# Side-chain replacements in a minibinder against ribose 5-phosphate isomerase B

The target was ribose 5-phosphate isomerase B from Clostridia incertae sedis, an enzyme that interconverts ribose 5-phosphate and ribulose 5-phosphate. The modelled site was a mostly helical surface with both nonpolar and charged side chains.

Target sequence, possibly one domain of the protein: MKIAVASDHAGYDYRQMLKEYLLSLGHEVEDFGCPDKSSCDYPTFGRRAARAVQSGECERGVLVCGTGFGISLSANRLEGIRCVNATDALTVRLSRLHNNSNMISLGARVIGEEEAKFLLDTFLQTPFEGGRHARRIALIDDKTI

Starting sequence of the helical, 84-residue minibinder: GRMSEREIRRRVERLLKELERALEEAEREGMDEEFISALRWDINFFKEYMKRIGNYRKLEFLEEEMESDVEKYRERIREAKARQ

A model of the two together, with the target as the first chain:
């Protein structure tokens, strides 16, 4: 699977760990930054990765910042992006089954590496159920409602 | 009307055993590898999640999800058996 990754400076090292993990599982990874640990603005890098998912260049995306919230907020401004904050594996599972989440965000300051891998495994291995859920998630981007 | 944490854990353990029995039955019935792999993944997911759960409210949610999963897999096994 081709996976977009991005972070701000708070997620820099964490993103490298996740990239290594994804490569070890045989995924292809596209790394959208940030380029180093210097202070940077998460919207820039979050939106780059989100555009790659939106266009279909990447199938899924993994975003990291200090708490995970800011970078997910930025990604979700793009139509067709459904980024969820990965804080609990059961809700990540349900976001795949019911909400067709195509991106997750992780908080580098709050989620340990072992838990991050469990959340990521859950996100990547859980299918979307389709059916009635497809109609409802299509409304997310419907600006006429 | 809220169940105790102990009662929910016992129900979760019973549901996990039901999934494990479903896996054994699916193997006997020769269900395809995609089905077998999905069921094994779910069993492992629930086992791993149980080790990490430190929130009583999440146990209630887990029990509901596992119950749904049991019904899903058992229904497909019943359908496969009916075609035989």
């Amino acid at each position: 699977m081709k996976i977009a990754v991005a972070s701000d400076h708070a997620g820099y090292d964490y993103r490298q760990m996740l990239k290594e993990y994804l490569l070890s599982l045989g995924h292809e990874v596209e790394d959208f930054g940030c380029p180093d640990k210097s202070s940077c603005d998460y919207p820039t890098f979050g939106r780059r990765a989100a555009r790659a998912v939106q266009s279909g260049e990447c199938e899924r995306g993994v975003l990291v910042c200090g708490t995970g919230f800011g970078i997910s907020l930025s990604a979700n401004r793009l139509e067709g992006i459904r980024c969820v904050n990965a804080t609990d594996a059961l809700t990540v599972r349900l976001s795949r089954l019911h909400n067709n989440s195509n991106m997750i965000s992780l908080g580098a300051r709050v989620i340990g590496e072992e838990e991050a891998k469990f959340l990521l495994d859950t996100f990547l291995q859980t299918p979307f159920e389709g059916g009635r859920h497809a109609r409802r998630i299509a409304l997310i981007d419907d600006k006429t409602i | 009307g809220r169940m105790s944490e102990r009662e929910i854990r016992r129900r979760v353990e019973r549901l996990l055993k039901e999934l494990e029995r479903a896996l054994e039955e699916a193997e006997r019935e020769g269900m395809d590898e995609e089905f077998i792999s999905a069921l094994r993944w779910d069993i492992n997911f629930f086992k791993e999640y149980m080790k990490r759960i430190g929130n009583y409210r999440k146990l209630e949610f887990l029990e509901e999800e596992m119950e749904s999963d049991v019904e899903k897999y058992r229904e497909r096994i019943r359908e496969a058996k009916a075609r035989q």

On the target, the site took in residues from Asp88 to Leu97 and from Glu115 to Glu129. Every structure and binding effect described here was computed, and none was measured. Each mutant was made from, and compared with, the best design so far, called the parent.

## 1. Y49F

This replacement removed the hydroxyl from Tyr49, in helix 2 of the binder. The starting design had no reliable placement on the target, so the tyrosine's partners were unknown. Predicted target binding diminished, and the replacement was dropped. The mutant could not be placed reliably either, leaving no contacts to explain the loss.

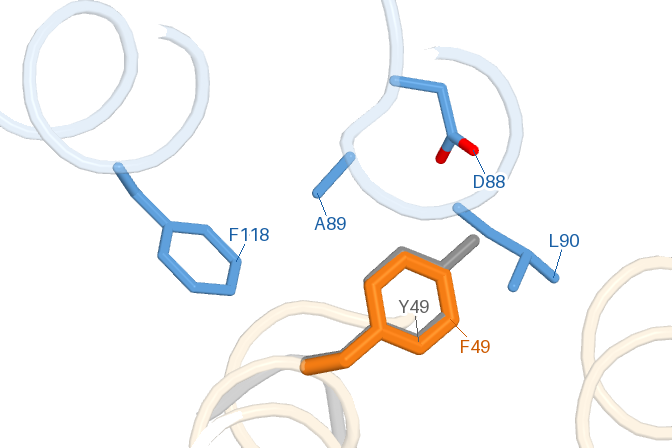
Y49F, with the old side chain in gray, the new one in orange, and target residues Asp88, Ala89, Leu90 and Phe118 in blue. In every panel, a dashed line is a polar contact in that particular model; the text follows the consensus of the predictions, so the two can differ.

## 2. F45Y

A hydroxyl was added to binder Phe45 in helix 2, whose contacts were likewise unknown. In the F45Y variant, the binder's predicted hold on the target was weaker, so phenylalanine stayed. The binding orientation remained uncertain and offered no structural explanation.

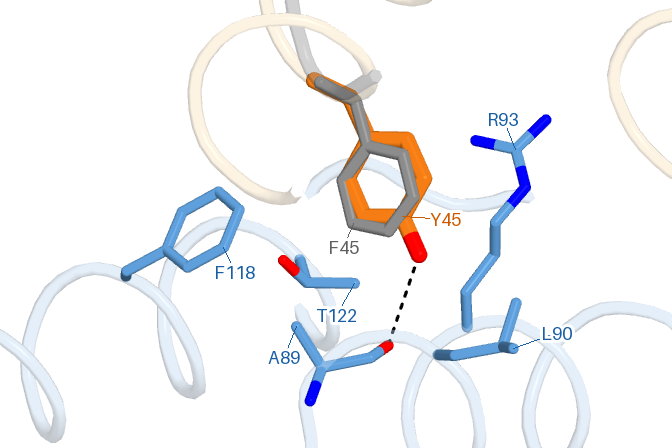
F45Y with target residues Ala89, Leu90, Arg93, Phe118 and Thr122.

## 3. E65D

Binder Glu65, a helix 3 residue with no assignable partners, was shortened by one methylene group while keeping its charge. For this variant, modelled binding probably improved, and it became the parent.

The binder now adopted a well-defined position, with Asp65 lying against target Leu90 and forming a salt bridge with target Arg93. The shorter side chain may have presented its carboxylate to the arginine with less flexibility to lose.

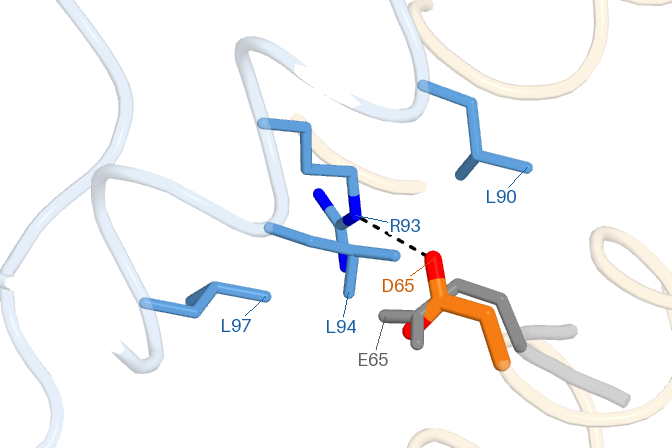
E65D with target residues Leu90, Arg93, Leu94 and Leu97.

## 4. F45L

In the new parent, binder Phe45 sat among target Ala89, Leu90, Arg93, Phe118 and Thr122. In this model, replacing it with leucine appeared to leave the binder far worse at binding the target, and the parent was retained. The mutant no longer had a dependable orientation. Leucine, though hydrophobic, probably lacked the reach and flat face needed to span this patch.

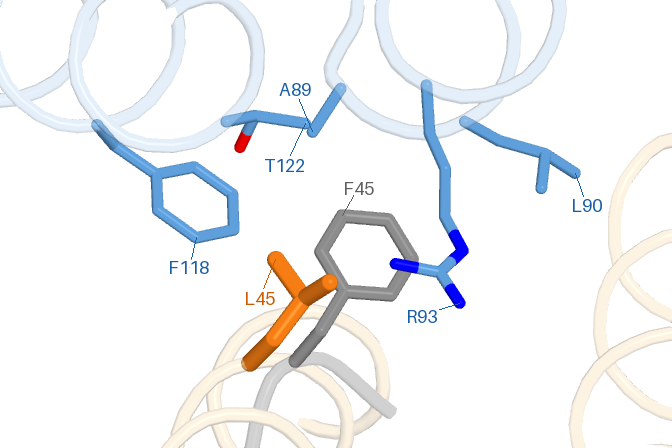
F45L with target residues Ala89, Leu90, Arg93, Phe118 and Thr122.

## 5. K58L

Leucine replaced binder Lys58 in helix 3, which had rested against the target loop residue Asp88 and formed a salt bridge with it. Predicted target binding was greatly enhanced, and K58L was carried forward.

Leu58 stayed in contact with Asp88 without the charge pairing. Exposed salt bridges often contribute little because water competes for both partners, and a less flexible, nonpolar side chain may have seated better here. The contacts alone did not explain the size of the gain.

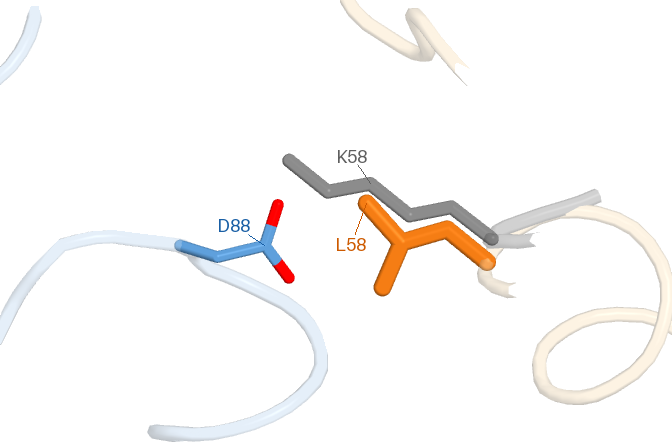
K58L with target residue Asp88.

## 6. W41V

Binder Trp41, in helix 2, lay across target Asp121, Thr122 and Gln125. In the W41V variant, the computed hold on the target was weaker, so tryptophan was kept. Valine reached only Gln125, suggesting that the broad indole ring covered useful surface that a small branched side chain could not.

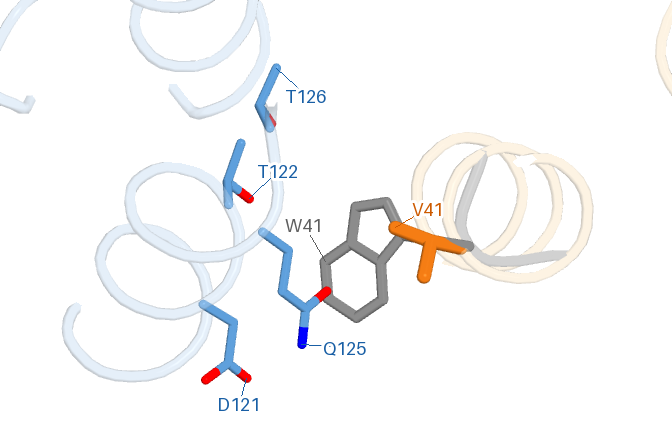
W41V with target residues Asp121, Thr122, Gln125 and Thr126.

## 7. D69T

Threonine replaced binder Asp69, a helix 3 residue that had formed a salt bridge with target Arg93. According to the prediction, binding probably improved, and this mutant became the parent.

Thr69 made a hydrogen bond to Arg93, and binder Asp65 gained close contact with the same arginine. With Asp65 already paired to Arg93, another carboxylate one helical turn away may have crowded the site with negative charge, which a neutral residue would relieve.

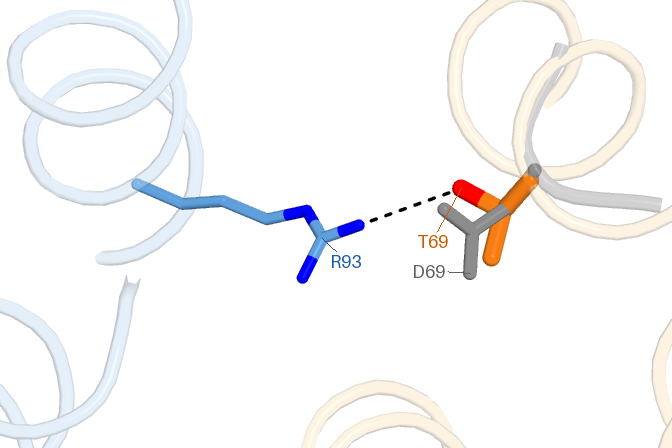
D69T with target residue Arg93.

## 8. T69W

The binder's new Thr69, hydrogen-bonded to target Arg93, was exchanged for the much larger tryptophan. In this model, T69W appeared to leave the binder no better or worse at binding, and threonine remained.

Trp69 leaned on target Leu97 and Glu129, and binder Lys72 gained a salt bridge with Glu129. However, the hydrogen bond disappeared, as did the close contacts of binder Trp41 with target Asp121 and binder Asp65 with target Arg93. Gains and losses may have cancelled, or being uncharged may have been what mattered most here.

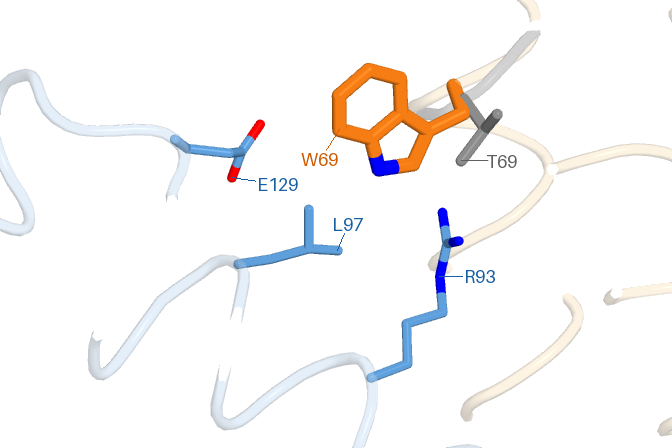
T69W with target residues Arg93, Leu97 and Glu129.

## 9. F45T

Small, polar threonine replaced binder Phe45, which in this parent touched target Ala89, Arg93, Phe118 and Thr122. Predicted target binding diminished sharply, and the mutant was set aside. Its position on the target became uncertain, as with leucine, probably because the interface depended on the ring filling this space.

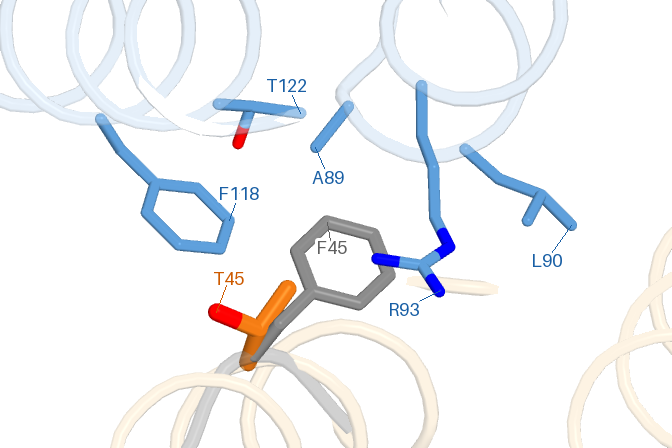
F45T with target residues Ala89, Leu90, Arg93, Phe118 and Thr122.

## 10. F61I

Binder Phe61, in helix 3, contacted target Leu90 and Leu94. In the F61I variant, the binder's predicted hold was stronger, and the replacement was carried forward.

Ile61 touched only Leu90, so added contact did not account for the improvement. A more compact hydrophobic side chain may have let helix 3 settle more comfortably against the target.

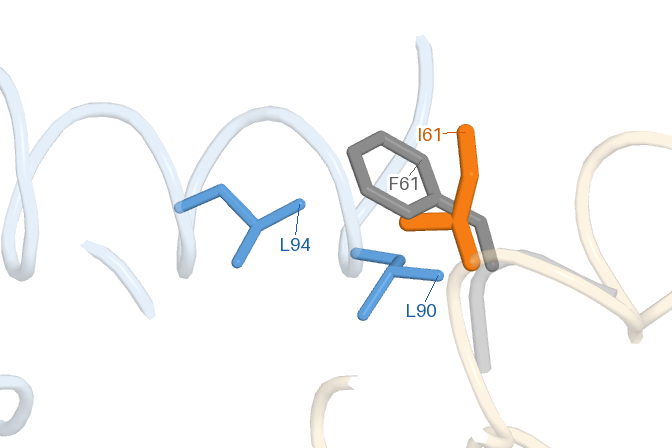
F61I with target residues Leu90 and Leu94.

## 11. D42A

Alanine replaced binder Asp42, which had made a salt bridge from helix 2 to target Arg93. For this variant, modelled binding probably deteriorated, and aspartate was retained. Ala42 only grazed the arginine. Unlike the charge removed from position 69, this one seemed well enough placed to be worth keeping.

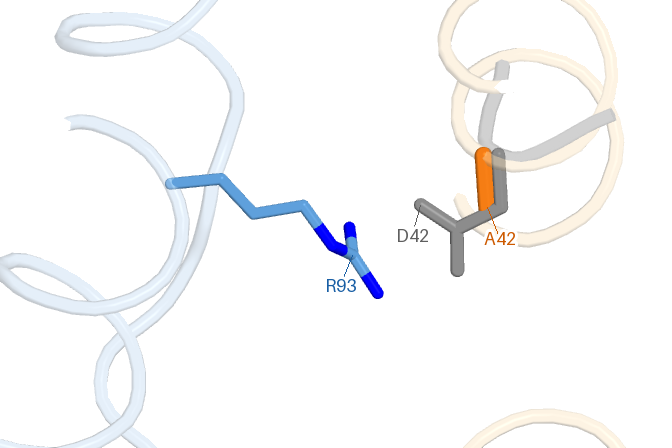
D42A with target residue Arg93.

## 12. E18Q

Binder Glu18, in helix 1, had no lasting contact with the target and was changed to its neutral amide. In this model, E18Q appeared to make little difference to binding, and it was not adopted. Gln18 also stayed clear of the target, which probably explained why the charge did not matter.

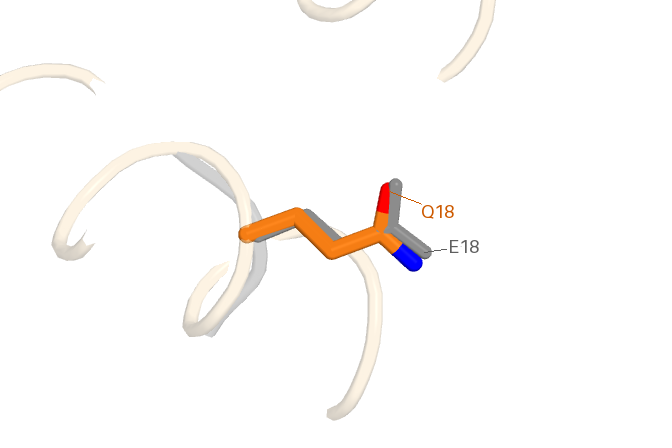
E18Q, with no target residue near enough to be drawn.

## 13. A80F

Phenylalanine replaced binder Ala80, which sat near the end of helix 3 without a steady partner on the target. Predicted target binding was essentially preserved, and the parent stood. The ring found no partner either, presumably because it lay too far from the site.

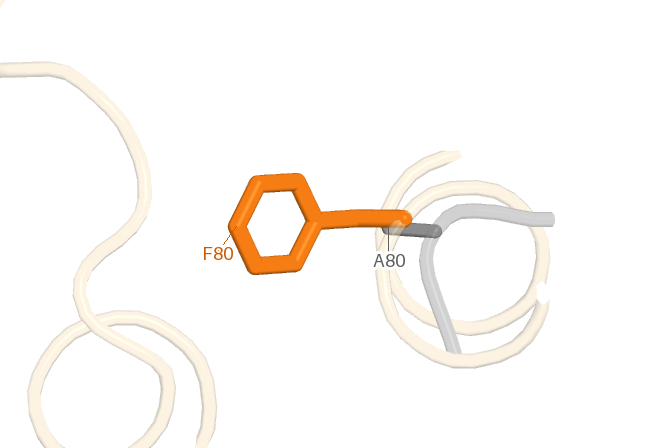
A80F, with no target residue within drawing range.

## 14. R52M

Binder Arg52, in helix 2, formed a salt bridge with target Glu115 and lay against target Phe118. In the R52M variant, the modelled hold on the target was weaker, so arginine stayed. Methionine preserved the Phe118 contact but could not pair with Glu115, suggesting that the charged tip contributed something a nonpolar chain could not supply.

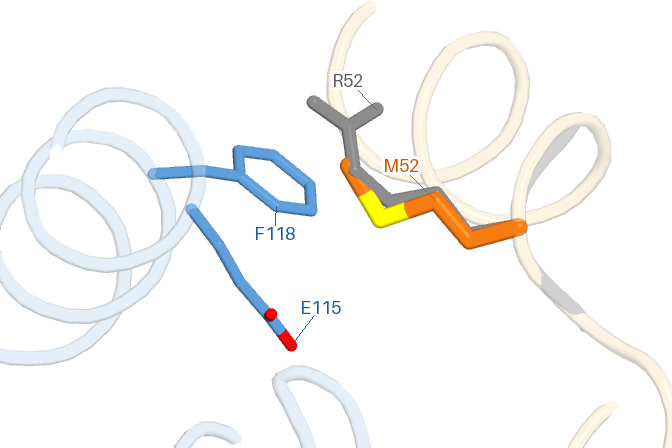
R52M with target residues Glu115 and Phe118.

## 15. L62F

Binder Leu62, which touched target Leu90 from helix 3, was enlarged to phenylalanine. Computed binding probably persisted unchanged, and leucine was kept. Phe62 met the same Leu90 and gained no further partner, so the position seemed to tolerate extra hydrophobic bulk without profiting from it.

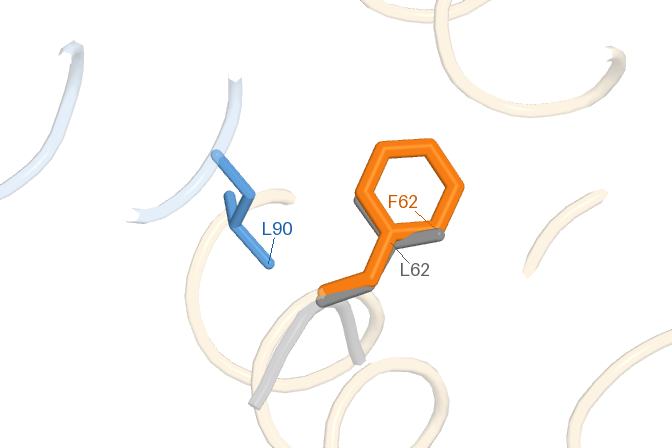
L62F with target residue Leu90.

## 16. R21E

This replacement reversed the charge of binder Arg21, a helix 1 residue that did not consistently touch the target. In this model, R21E appeared to leave the binder neither better nor worse at binding, and it was not carried forward. Glu21 was similarly unengaged, consistent with helix 1 lying outside the interface.

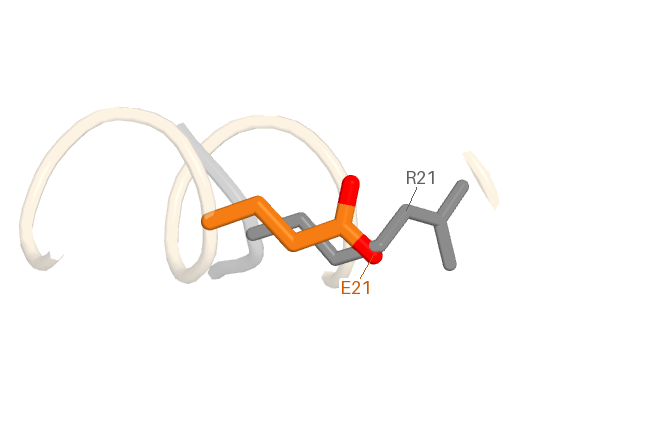
R21E, with no target residue close enough to show.

## 17. Y49E

Glutamate replaced binder Tyr49, which in this parent hydrogen-bonded to target Asp88 and nestled against Asp88, Ala89, Leu90 and Phe118. Predicted target binding diminished, and tyrosine was retained.

Glu49 merely brushed Ala89, Leu90 and Phe118, while binder Asp65 lost its contact with target Leu90. Losing the ring and bringing a negative charge near Asp88 probably both hurt. The earlier Y49F result suggested that the hydroxyl also mattered, although it came from a parent of uncertain orientation.

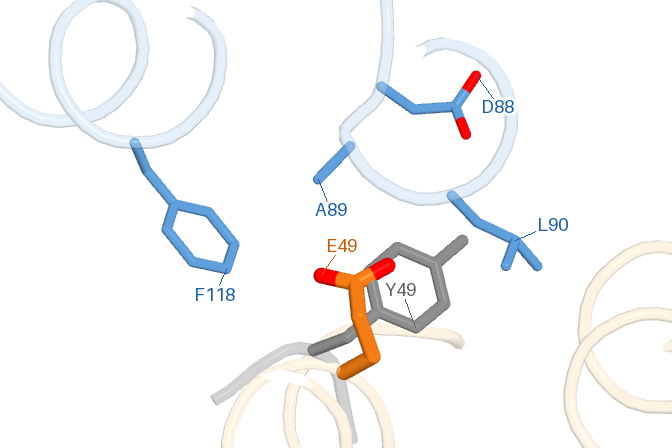
Y49E with target residues Asp88, Ala89, Leu90 and Phe118.

## 18. F45V

Valine replaced binder Phe45, then in contact with target Ala89, Leu90, Arg93, Phe118 and Thr122. In this variant, the predicted hold on the target was far weaker, and the parent was kept. The binder again lost its defined placement. Taken with leucine and threonine, valine suggested that smaller side chains could not stand in for the ring, whatever their polarity.

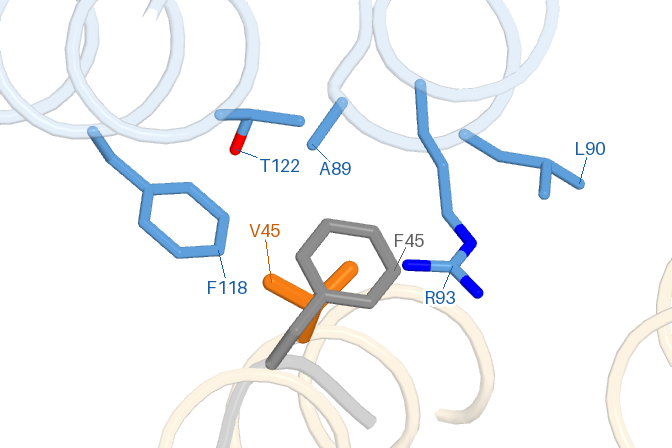
F45V with target residues Ala89, Leu90, Arg93, Phe118 and Thr122.

## 19. E48R

Binder Glu48, in helix 2, rested against target Phe118 and was switched to the oppositely charged arginine. Modelled binding probably stayed about the same, and the replacement was not adopted. Arg48 also touched Phe118, so the contact probably relied on the hydrocarbon stretch common to both side chains.

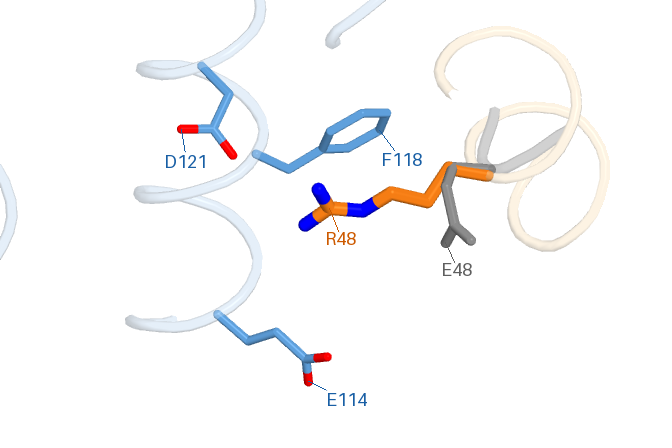
E48R with target residues Glu114, Phe118 and Asp121.

## The resulting design

The best design combined E65D, K58L, D69T and F61I. It was predicted to bind far better than the starting design, with a confidently modelled interface formed by helices 2 and 3.

Final sequence: GRMSEREIRRRVERLLKELERALEEAEREGMDEEFISALRWDINFFKEYMKRIGNYRLLEILEEDMESTVEKYRERIREAKARQ

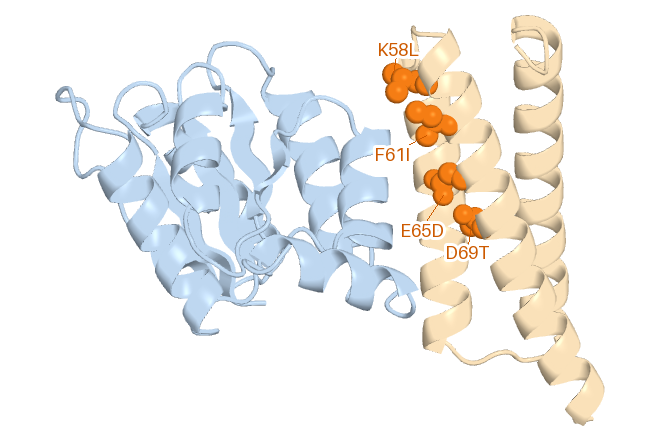
The whole final complex, with the target in pale blue, the binder in pale orange, and side chains that differ from the start as orange spheres.

## What the predictions favored

On binder helix 2, the predictions favored large aromatic side chains. Phe45, spanning the patch between target Leu90 and Phe118, was the most sensitive position tested: smaller residues cost a great deal, and tyrosine was unfavorable in the starting design. Trp41 covered target Asp121, Thr122 and Gln125, while Tyr49 combined ring contacts with a hydrogen bond to target Asp88. Around these rings, an acid at binder position 42 for target Arg93 and an arginine at 52 for target Glu115 were preferred.

On binder helix 3, the preferred residues were leucine at 58 beside target Asp88, and isoleucine at 61 with leucine or phenylalanine at 62 against target Leu90. Near target Arg93, the short acid Asp65 and an uncharged residue at 69 fared best. Binder Lys72 paired with target Glu129 in the final model, but was never itself replaced.

The predictions argued against shrinking the helix 2 aromatics, neutralizing binder positions 42 or 52, or assuming that every salt bridge was worth keeping, since those at 58 and 69 were profitably given up. The replacements tried at binder positions 18, 21, 48 and 80 made little predicted difference.